# Interface mutations in a minibinder against a chorismate mutase domain

An aspartate on a target helix stood out in the binding site, where a loop and a helix of the starting minibinder converged on it. The target was a chorismate mutase domain-containing protein from unclassified Candidatus Peregrinibacteria, and the sequence used may represent one domain of it. All structures and outcomes reported here are model predictions, plausible but not verified by measurement.

Target sequence: MMIDDLRGQIDVLDKKILSLLKERFVIAQQIGDLKKGNDLPVVDEDREALILKKLAEVSIKEGLNPDFVCSVYELIFKESRRLQC

Starting binder sequence: MSGRSKRYYERAYREALREYRRFRRRAPGLSPEERRRIDREFKRRLVRLIREVLEEAIEDERLRRAAREIERHPSRMKPETIFAIVQILIDKV

Backbone model:
């Protein structure tokens, strides 16, 4: 198996990651629209903490670095909050 | 084994999280040095809580290992990750 074959597999995965991230932001924006219609706050710290807890738990179980995973999601939360404003 | 209940740990956790959330709302107005100092203070507080919780019988070895790594090297993780792991620990008590 050549390195170029593995790089091709990474390229495919990167496109899937971006597609899923786009889908997540679309849903986050829809949630934001519902929050405005119901006078709910944009930031939901309890929901974000619950997500981080679940992600850290899965990361420990699967042998992923939990700090890396949580750091990625903090950036995702930041962008989600921006889109919801 | 200890004289502490799960409710004791949950109260300590919620208090620390409330204070950390207030700090995070103010953090954009603080210097980077002030933010780092306050982050270290919260990490020390969470390490003390981890040490107490680890006295309980928690049977998840991977979770115990993660908690011990935080105790030894808290600078390697962000406070948010440490809060998440502490909450998992307390849930297992």
């Amino acid at each position: 198996m050549m390195i170029d074959d593995l790089r091709g597999q990474i390229d495919v995965l990167d496109k899937k990651i971006l597609s899923l991230l786009k889908e997540r932001f679309v849903i986050a924006q829809q949630i934001g629209d519902l929050k405005k219609g119901n006078d709910l706050p944009v930031v939901d710290e309890d929901r974000e903490a619950l997500i981080l807890k679940k992600l850290a738990e899965v990361s420990i179980k699967e042998g992923l670095n939990p700090d890396f995973v949580c750091s990625v999601y903090e950036l995702i939360f930041k962008e989600s909050r921006r889109l919801q404003c | 084994m200890s004289g502490r209940s799960k409710r004791y740990y949950e109260r300590a956790y919620r208090e620390a999280l409330r204070e950390y959330r207030r700090f995070r709302r103010r953090a954009p107005g603080l210097s980077p040095e002030e933010r780092r100092r306050i982050d270290r203070e919260f990490k020390r507080r969470l390490v003390r809580l981890i040490r107490e919780v680890l006295e309980e019988a928690i049977e998840d070895e991977r979770l115990r290992r993660a908690a011990r790594e935080i105790e030894r090297h808290p600078s390697r993780m962000k406070p948010e990750t440490i809060f998440a792991i502490v909450q998992i620990l307390i849930d297992k008590v």

The 93-residue binder met this aspartate, Asp67, with the start of helix 4 and the preceding loop. The rest of helix 4 lay across target Leu52, Lys53, Ala56, Glu57, Ile60 and Pro66. Binder helix 3 reached target Ile60 and Lys61, while helix 1 faced target Glu45 and Asp46. Each mutant was made from the best binder so far, called the reference, and compared with it.

## The loop and helix 4

In the model, Lys78Val rendered the binder less sticky toward the target. Lys78, in the binder's loop, had formed hydrogen bonds with target Ser71 and, through its backbone, with Asp67. The mutant could not be placed reliably, but valine's short, nonpolar side chain probably offered little to these polar neighbors.

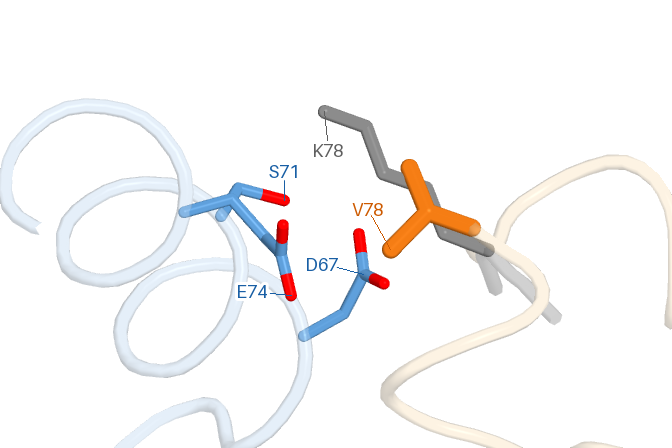
Lys78Val is shown near target Asp67, Ser71 and Glu74, with the old side chain in gray, the new one in orange and target residues in blue. Dashes in these pictures mark polar contacts in a single prediction; the description keeps to bonds found in a majority of the models.

When assessed, Thr81Glu was predicted to underperform the reference by a wide margin. Thr81, on binder helix 4, had nestled against target Pro66, Asp67 and Cys70 while hydrogen bonding to Asp67. No dependable binding mode emerged for the mutant. Glutamate was probably too long for this space and would have brought a negative charge up to the aspartate.

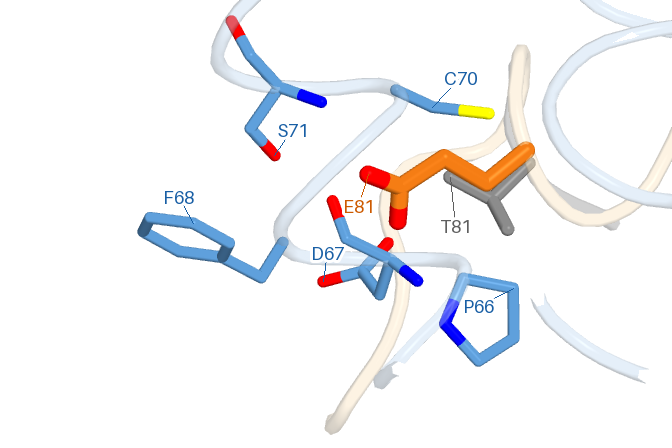
Thr81Glu is overlaid on the earlier design's pose, beside target Pro66, Asp67, Cys70 and Ser71.

With Asp91Gln present, the binder's hold on the target was expected to loosen. Asp91, near the end of binder helix 4, had formed a salt bridge with target Lys53. The new contacts were uncertain, but neutral glutamine cannot supply that charge pairing, which may account for the loss.

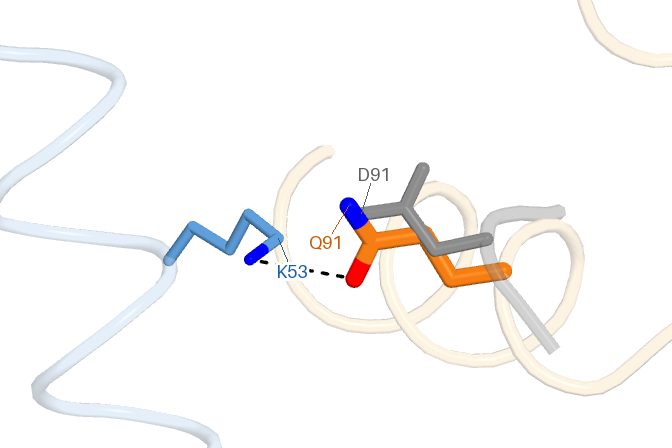
Asp91Gln is shown opposite target Lys53.

Following Met77Ala and Ile85Glu together, predicted binding was sharply reduced. Binder Met77 had rested against target Asp67, and binder Ile85 had covered the hydrophobic target residues Ile60 and Pro66. The mutant's position was unresolved. Burying a carboxylate on that patch was a plausible cause, although its effect could not be separated from the shortening of Met77.

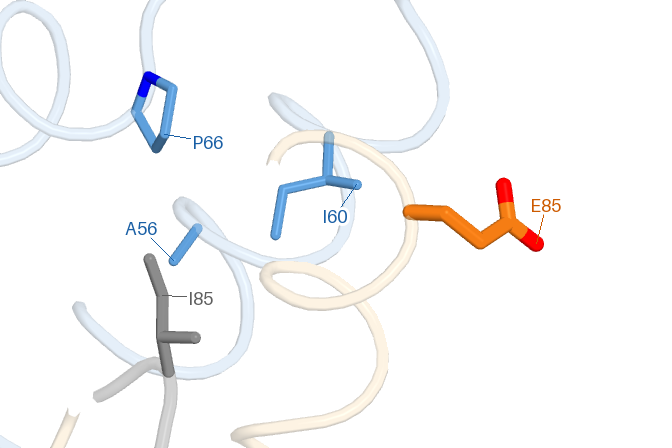
Ile85Glu is overlaid on the earlier design's pose, with target Ala56, Ile60 and Pro66.

The computed affinity of the mutant carrying Met77Leu and Lys78Ala sank far below that of the reference. Both loop residues had engaged target Asp67, and the lysine had also bonded to Ser71. The model gave no trustworthy arrangement for their replacements. Alanine removed a polar side chain, and branched leucine may have fitted less well than flexible methionine; either could have contributed.

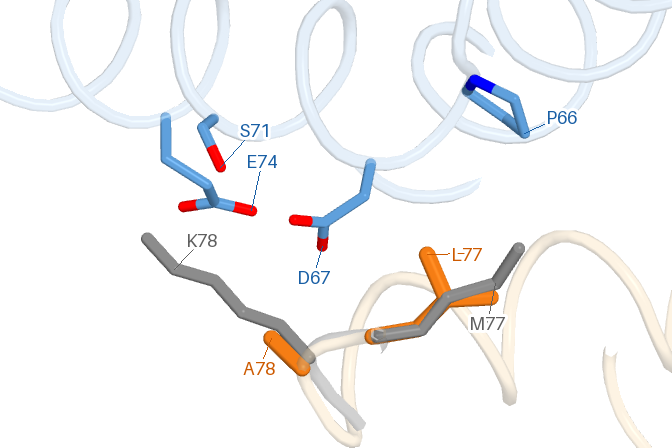
Met77Leu and Lys78Ala are shown with target Pro66, Asp67, Ser71 and Glu74.

As modelled, Glu80Met with Ile88Arg made the binder much less sticky. Binder Glu80 had lain against the like-charged target Glu74, while binder Ile88 had touched target Lys53, Ala56 and Glu57. The new contacts could not be established. Arginine may have crowded the target helix or been repelled by Lys53, but this pair did not isolate either mutation.

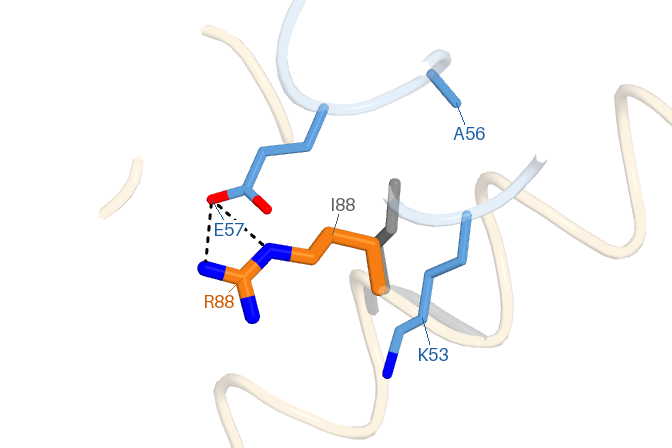
Ile88Arg is shown against target Lys53, Ala56 and Glu57.

## Helix 3 and the C-terminal part of helix 4

On assessment, Arg62Tyr fell short of the reference in predicted binding. Arg62, on binder helix 3, had hydrogen bonded to the backbone of target Lys61. The mutant had no well-defined placement, and the rigid tyrosine ring perhaps could not present a donor where flexible arginine had. The starting design remained the reference.

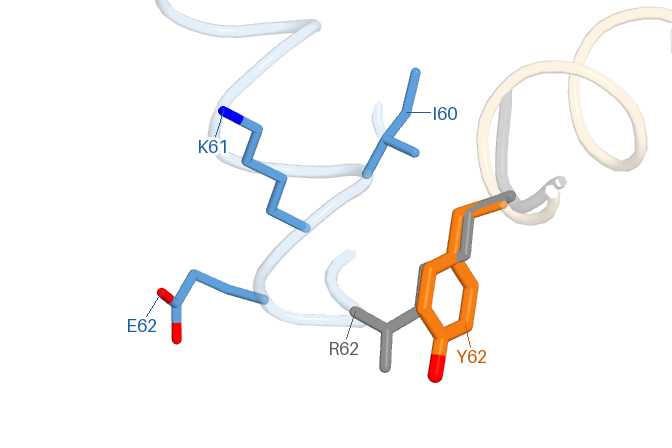
Arg62Tyr is shown beside target Ile60, Lys61 and Glu62.

With Ile88Ala present, the binder's hold was expected to tighten. Isoleucine had contacted target Lys53, Ala56 and Glu57, whereas alanine touched only Glu57. Elsewhere, binder Lys78 gained packing against target Asp67. The local contacts alone did not explain the gain, though a smaller side chain may have let helix 4 settle more comfortably. This mutant became the reference.

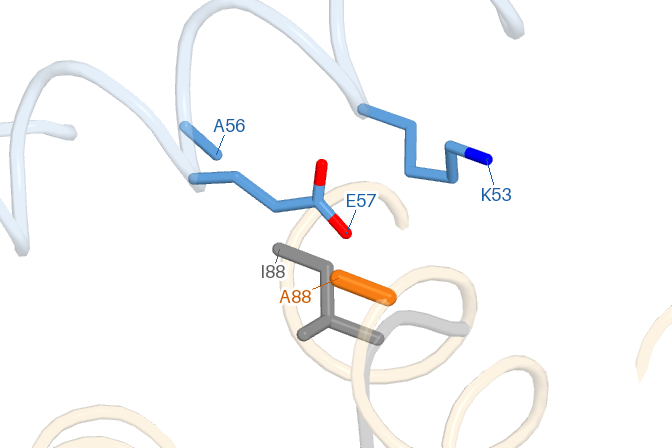
Ile88Ala is shown with target Lys53, Ala56 and Glu57.

Following Ala88Arg, computed binding was greatly reduced. The alanine had sat against target Glu57, and with arginine the binder no longer adopted a reliable orientation. Although arginine could in principle pair with that glutamate, its bulk and the nearby target Lys53 probably outweighed any attraction. Arginine at this position was thus unfavorable even without Glu80Met.

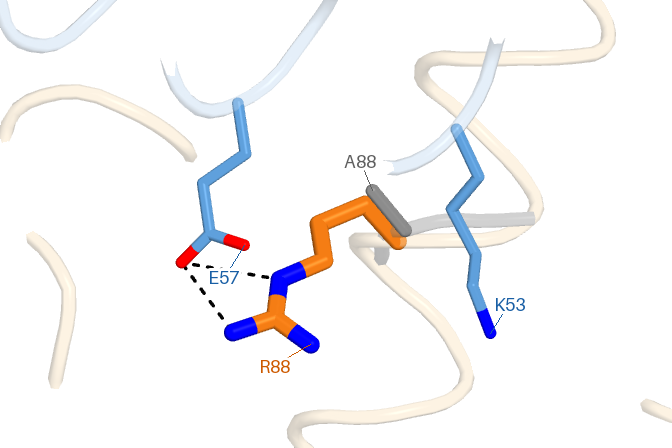
Ala88Arg is shown near target Lys53 and Glu57.

The predicted affinity of the Gln87Trp mutant rose far above that of the reference. Binder Gln87 had reached only target Lys53; tryptophan kept that contact and extended over Ala49 and Leu50. Binder Asp91 also gained packing against Lys53. The broad indole ring probably buried the nonpolar surface formed by the alanine, the leucine and the lysine's aliphatic stem. Gln87Trp was carried forward with Ile88Ala.

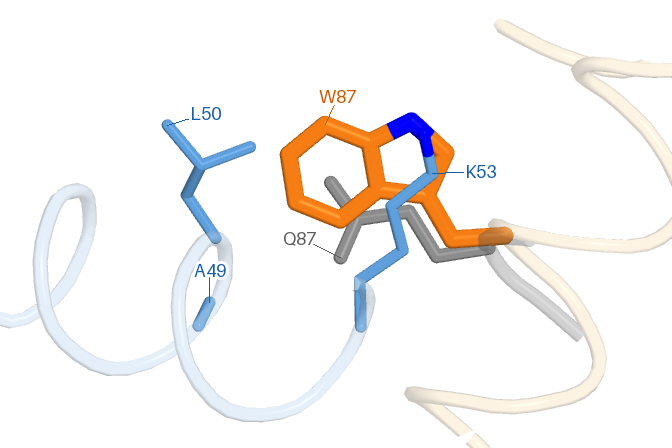
Gln87Trp is shown with target Ala49, Leu50 and Lys53.

In the model, Ala66Gln with Ala88Gln left the binder far less sticky. Ala66 on binder helix 3 had abutted target Ile60, and Ala88 on helix 4 had abutted target Glu57. Neither glutamine could be located with confidence. Both mutations put longer, polar side chains where the chains approached closely, which suggested crowding without showing which position was responsible.

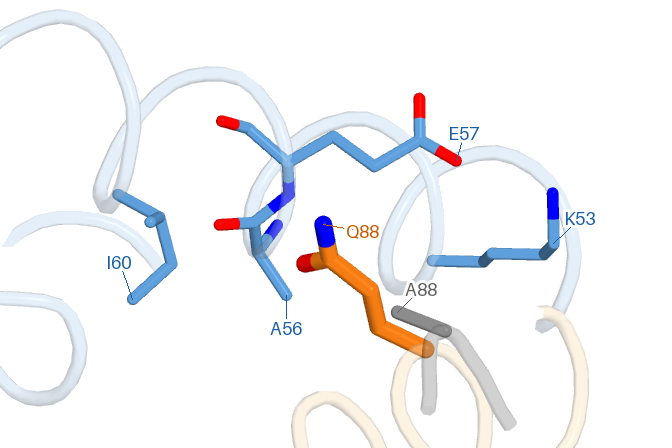
Ala88Gln is shown beside target Lys53, Ala56, Glu57 and Ile60.

## The surroundings of target Asp67

When assessed, Lys78His was predicted to underperform the reference. In that reference, binder Lys78 formed a salt bridge with target Asp67, in addition to its backbone hydrogen bond to Asp67 and its bond to Ser71. Histidine preserved those hydrogen bonds and also touched and hydrogen bonded to the aspartate, but the salt bridge disappeared. A largely neutral ring apparently could not replace the positive charge.

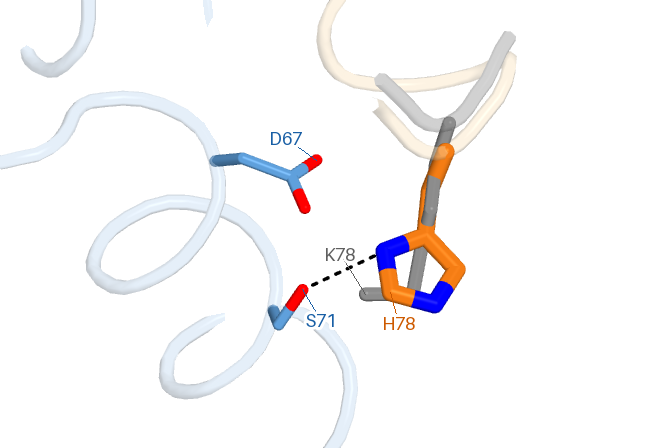
Lys78His is shown with target Asp67 and Ser71.

With Thr81Asp present, the binder's hold was expected to loosen severely. Threonine had fitted against target Pro66, Asp67 and Cys70, with a hydrogen bond to Asp67, and the mutant yielded no credible complex. Since the shorter aspartate, like glutamate earlier, caused a large loss, repulsion from Asp67 was a likelier shared cause than length.

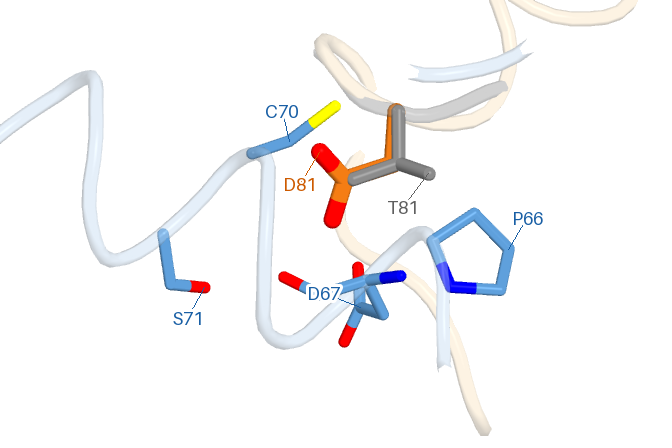
Thr81Asp is overlaid on the earlier design's pose, beside target Pro66, Asp67, Cys70 and Ser71.

Following Lys78Val, now made in the reference containing Ala88 and Trp87, predicted binding was strongly reduced. Valine retained the backbone hydrogen bond to target Asp67 but lost the salt bridge and the bond to Ser71. The result agreed in direction with the earlier valine mutant and suggested that the backbone contact could not compensate for the missing lysine side chain.

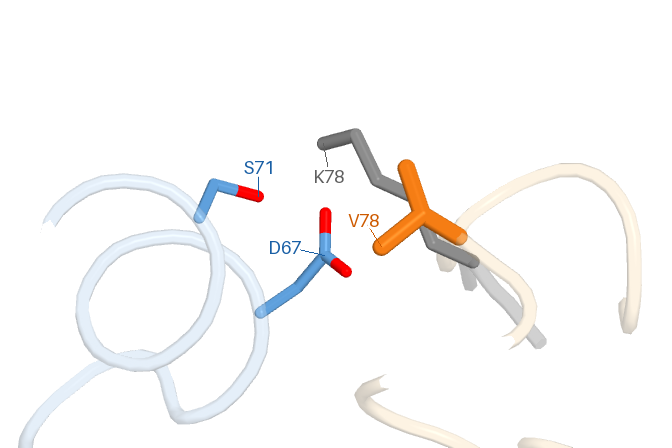
Lys78Val is shown next to target Asp67 and Ser71.

## Helices 1, 3 and 4 opposite the target's glutamates

The modelled affinity of the Arg21Glu mutant dropped far below that of the reference. Arg21, on binder helix 1, had formed salt bridges with target Glu45 and Asp46, lying against Glu45 and hydrogen bonding to its backbone. Where the mutant would sit was unclear, but reversing the charge presumably turned attraction to this acidic patch into repulsion.

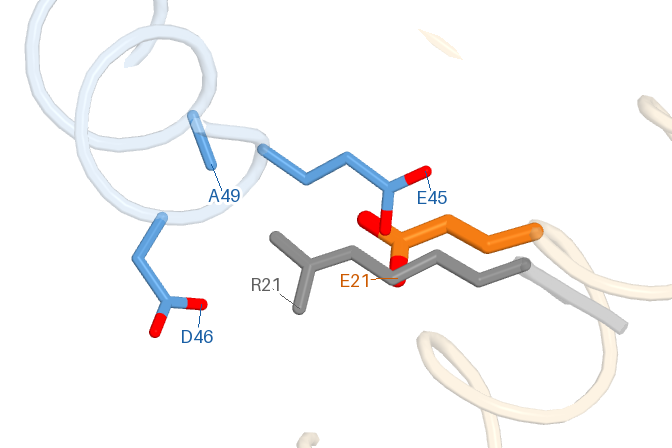
Arg21Glu is shown facing target Glu45, Asp46 and Ala49.

As modelled, Leu63Met with Glu80Ser rendered the binder stickier. Binder Leu63 had only grazed target Ile60, whereas methionine lay against both Ile60 and Glu57. Serine replaced an acidic side chain beside target Glu74 and formed a hydrogen bond to it. Around target Glu57, binder Lys92 gained a salt bridge, binder Ala88 lost its contact, and binder Asp60 brought a like charge close. Fuller packing and relief of repulsion at Glu74 may both have helped, but neither mutation was tested alone. Both were kept.

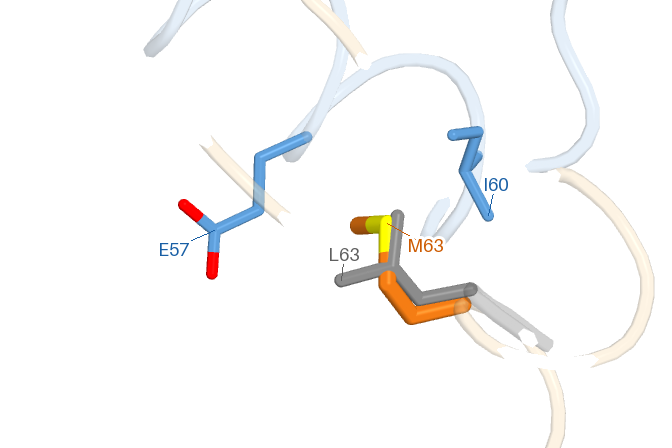
Leu63Met is shown with target Glu57 and Ile60.

## The complete interface

The best design combined Leu63Met, Glu80Ser, Gln87Trp and Ile88Ala, and was predicted to bind far better than the starting binder.

Final binder sequence: MSGRSKRYYERAYREALREYRRFRRRAPGLSPEERRRIDREFKRRLVRLIREVLEEAIEDERMRRAAREIERHPSRMKPSTIFAIVWALIDKV

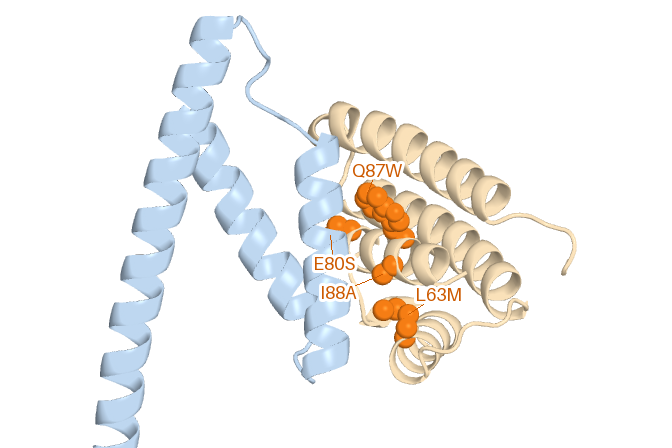
The whole final complex is shown with the target in pale blue, the binder in pale orange and the side chains changed by Leu63Met, Glu80Ser, Gln87Trp and Ile88Ala as orange spheres.

The predictions favored a binder that complemented the target's charges: Arg21 opposite target Glu45 and Asp46, Lys78 opposite target Asp67, and Asp91 opposite target Lys53. They also favored hydrogen bond donors, with a neutral Thr81 beside target Asp67 and Arg62 at the backbone of target Lys61.

For packing, they favored a large aromatic side chain at binder position 87, over target Ala49, Leu50 and Lys53, next to a small one at position 88. Nonpolar binder residues Met63, Ala66 and Ile85 around target Ile60, and binder Ser80 beside target Glu74, were supported only by paired mutations. The changes to avoid were acidic residues at binder positions 21 and 81, and probably 85, loss of the charges at 78 and 91, tyrosine at 62, and bulk at 88, especially arginine.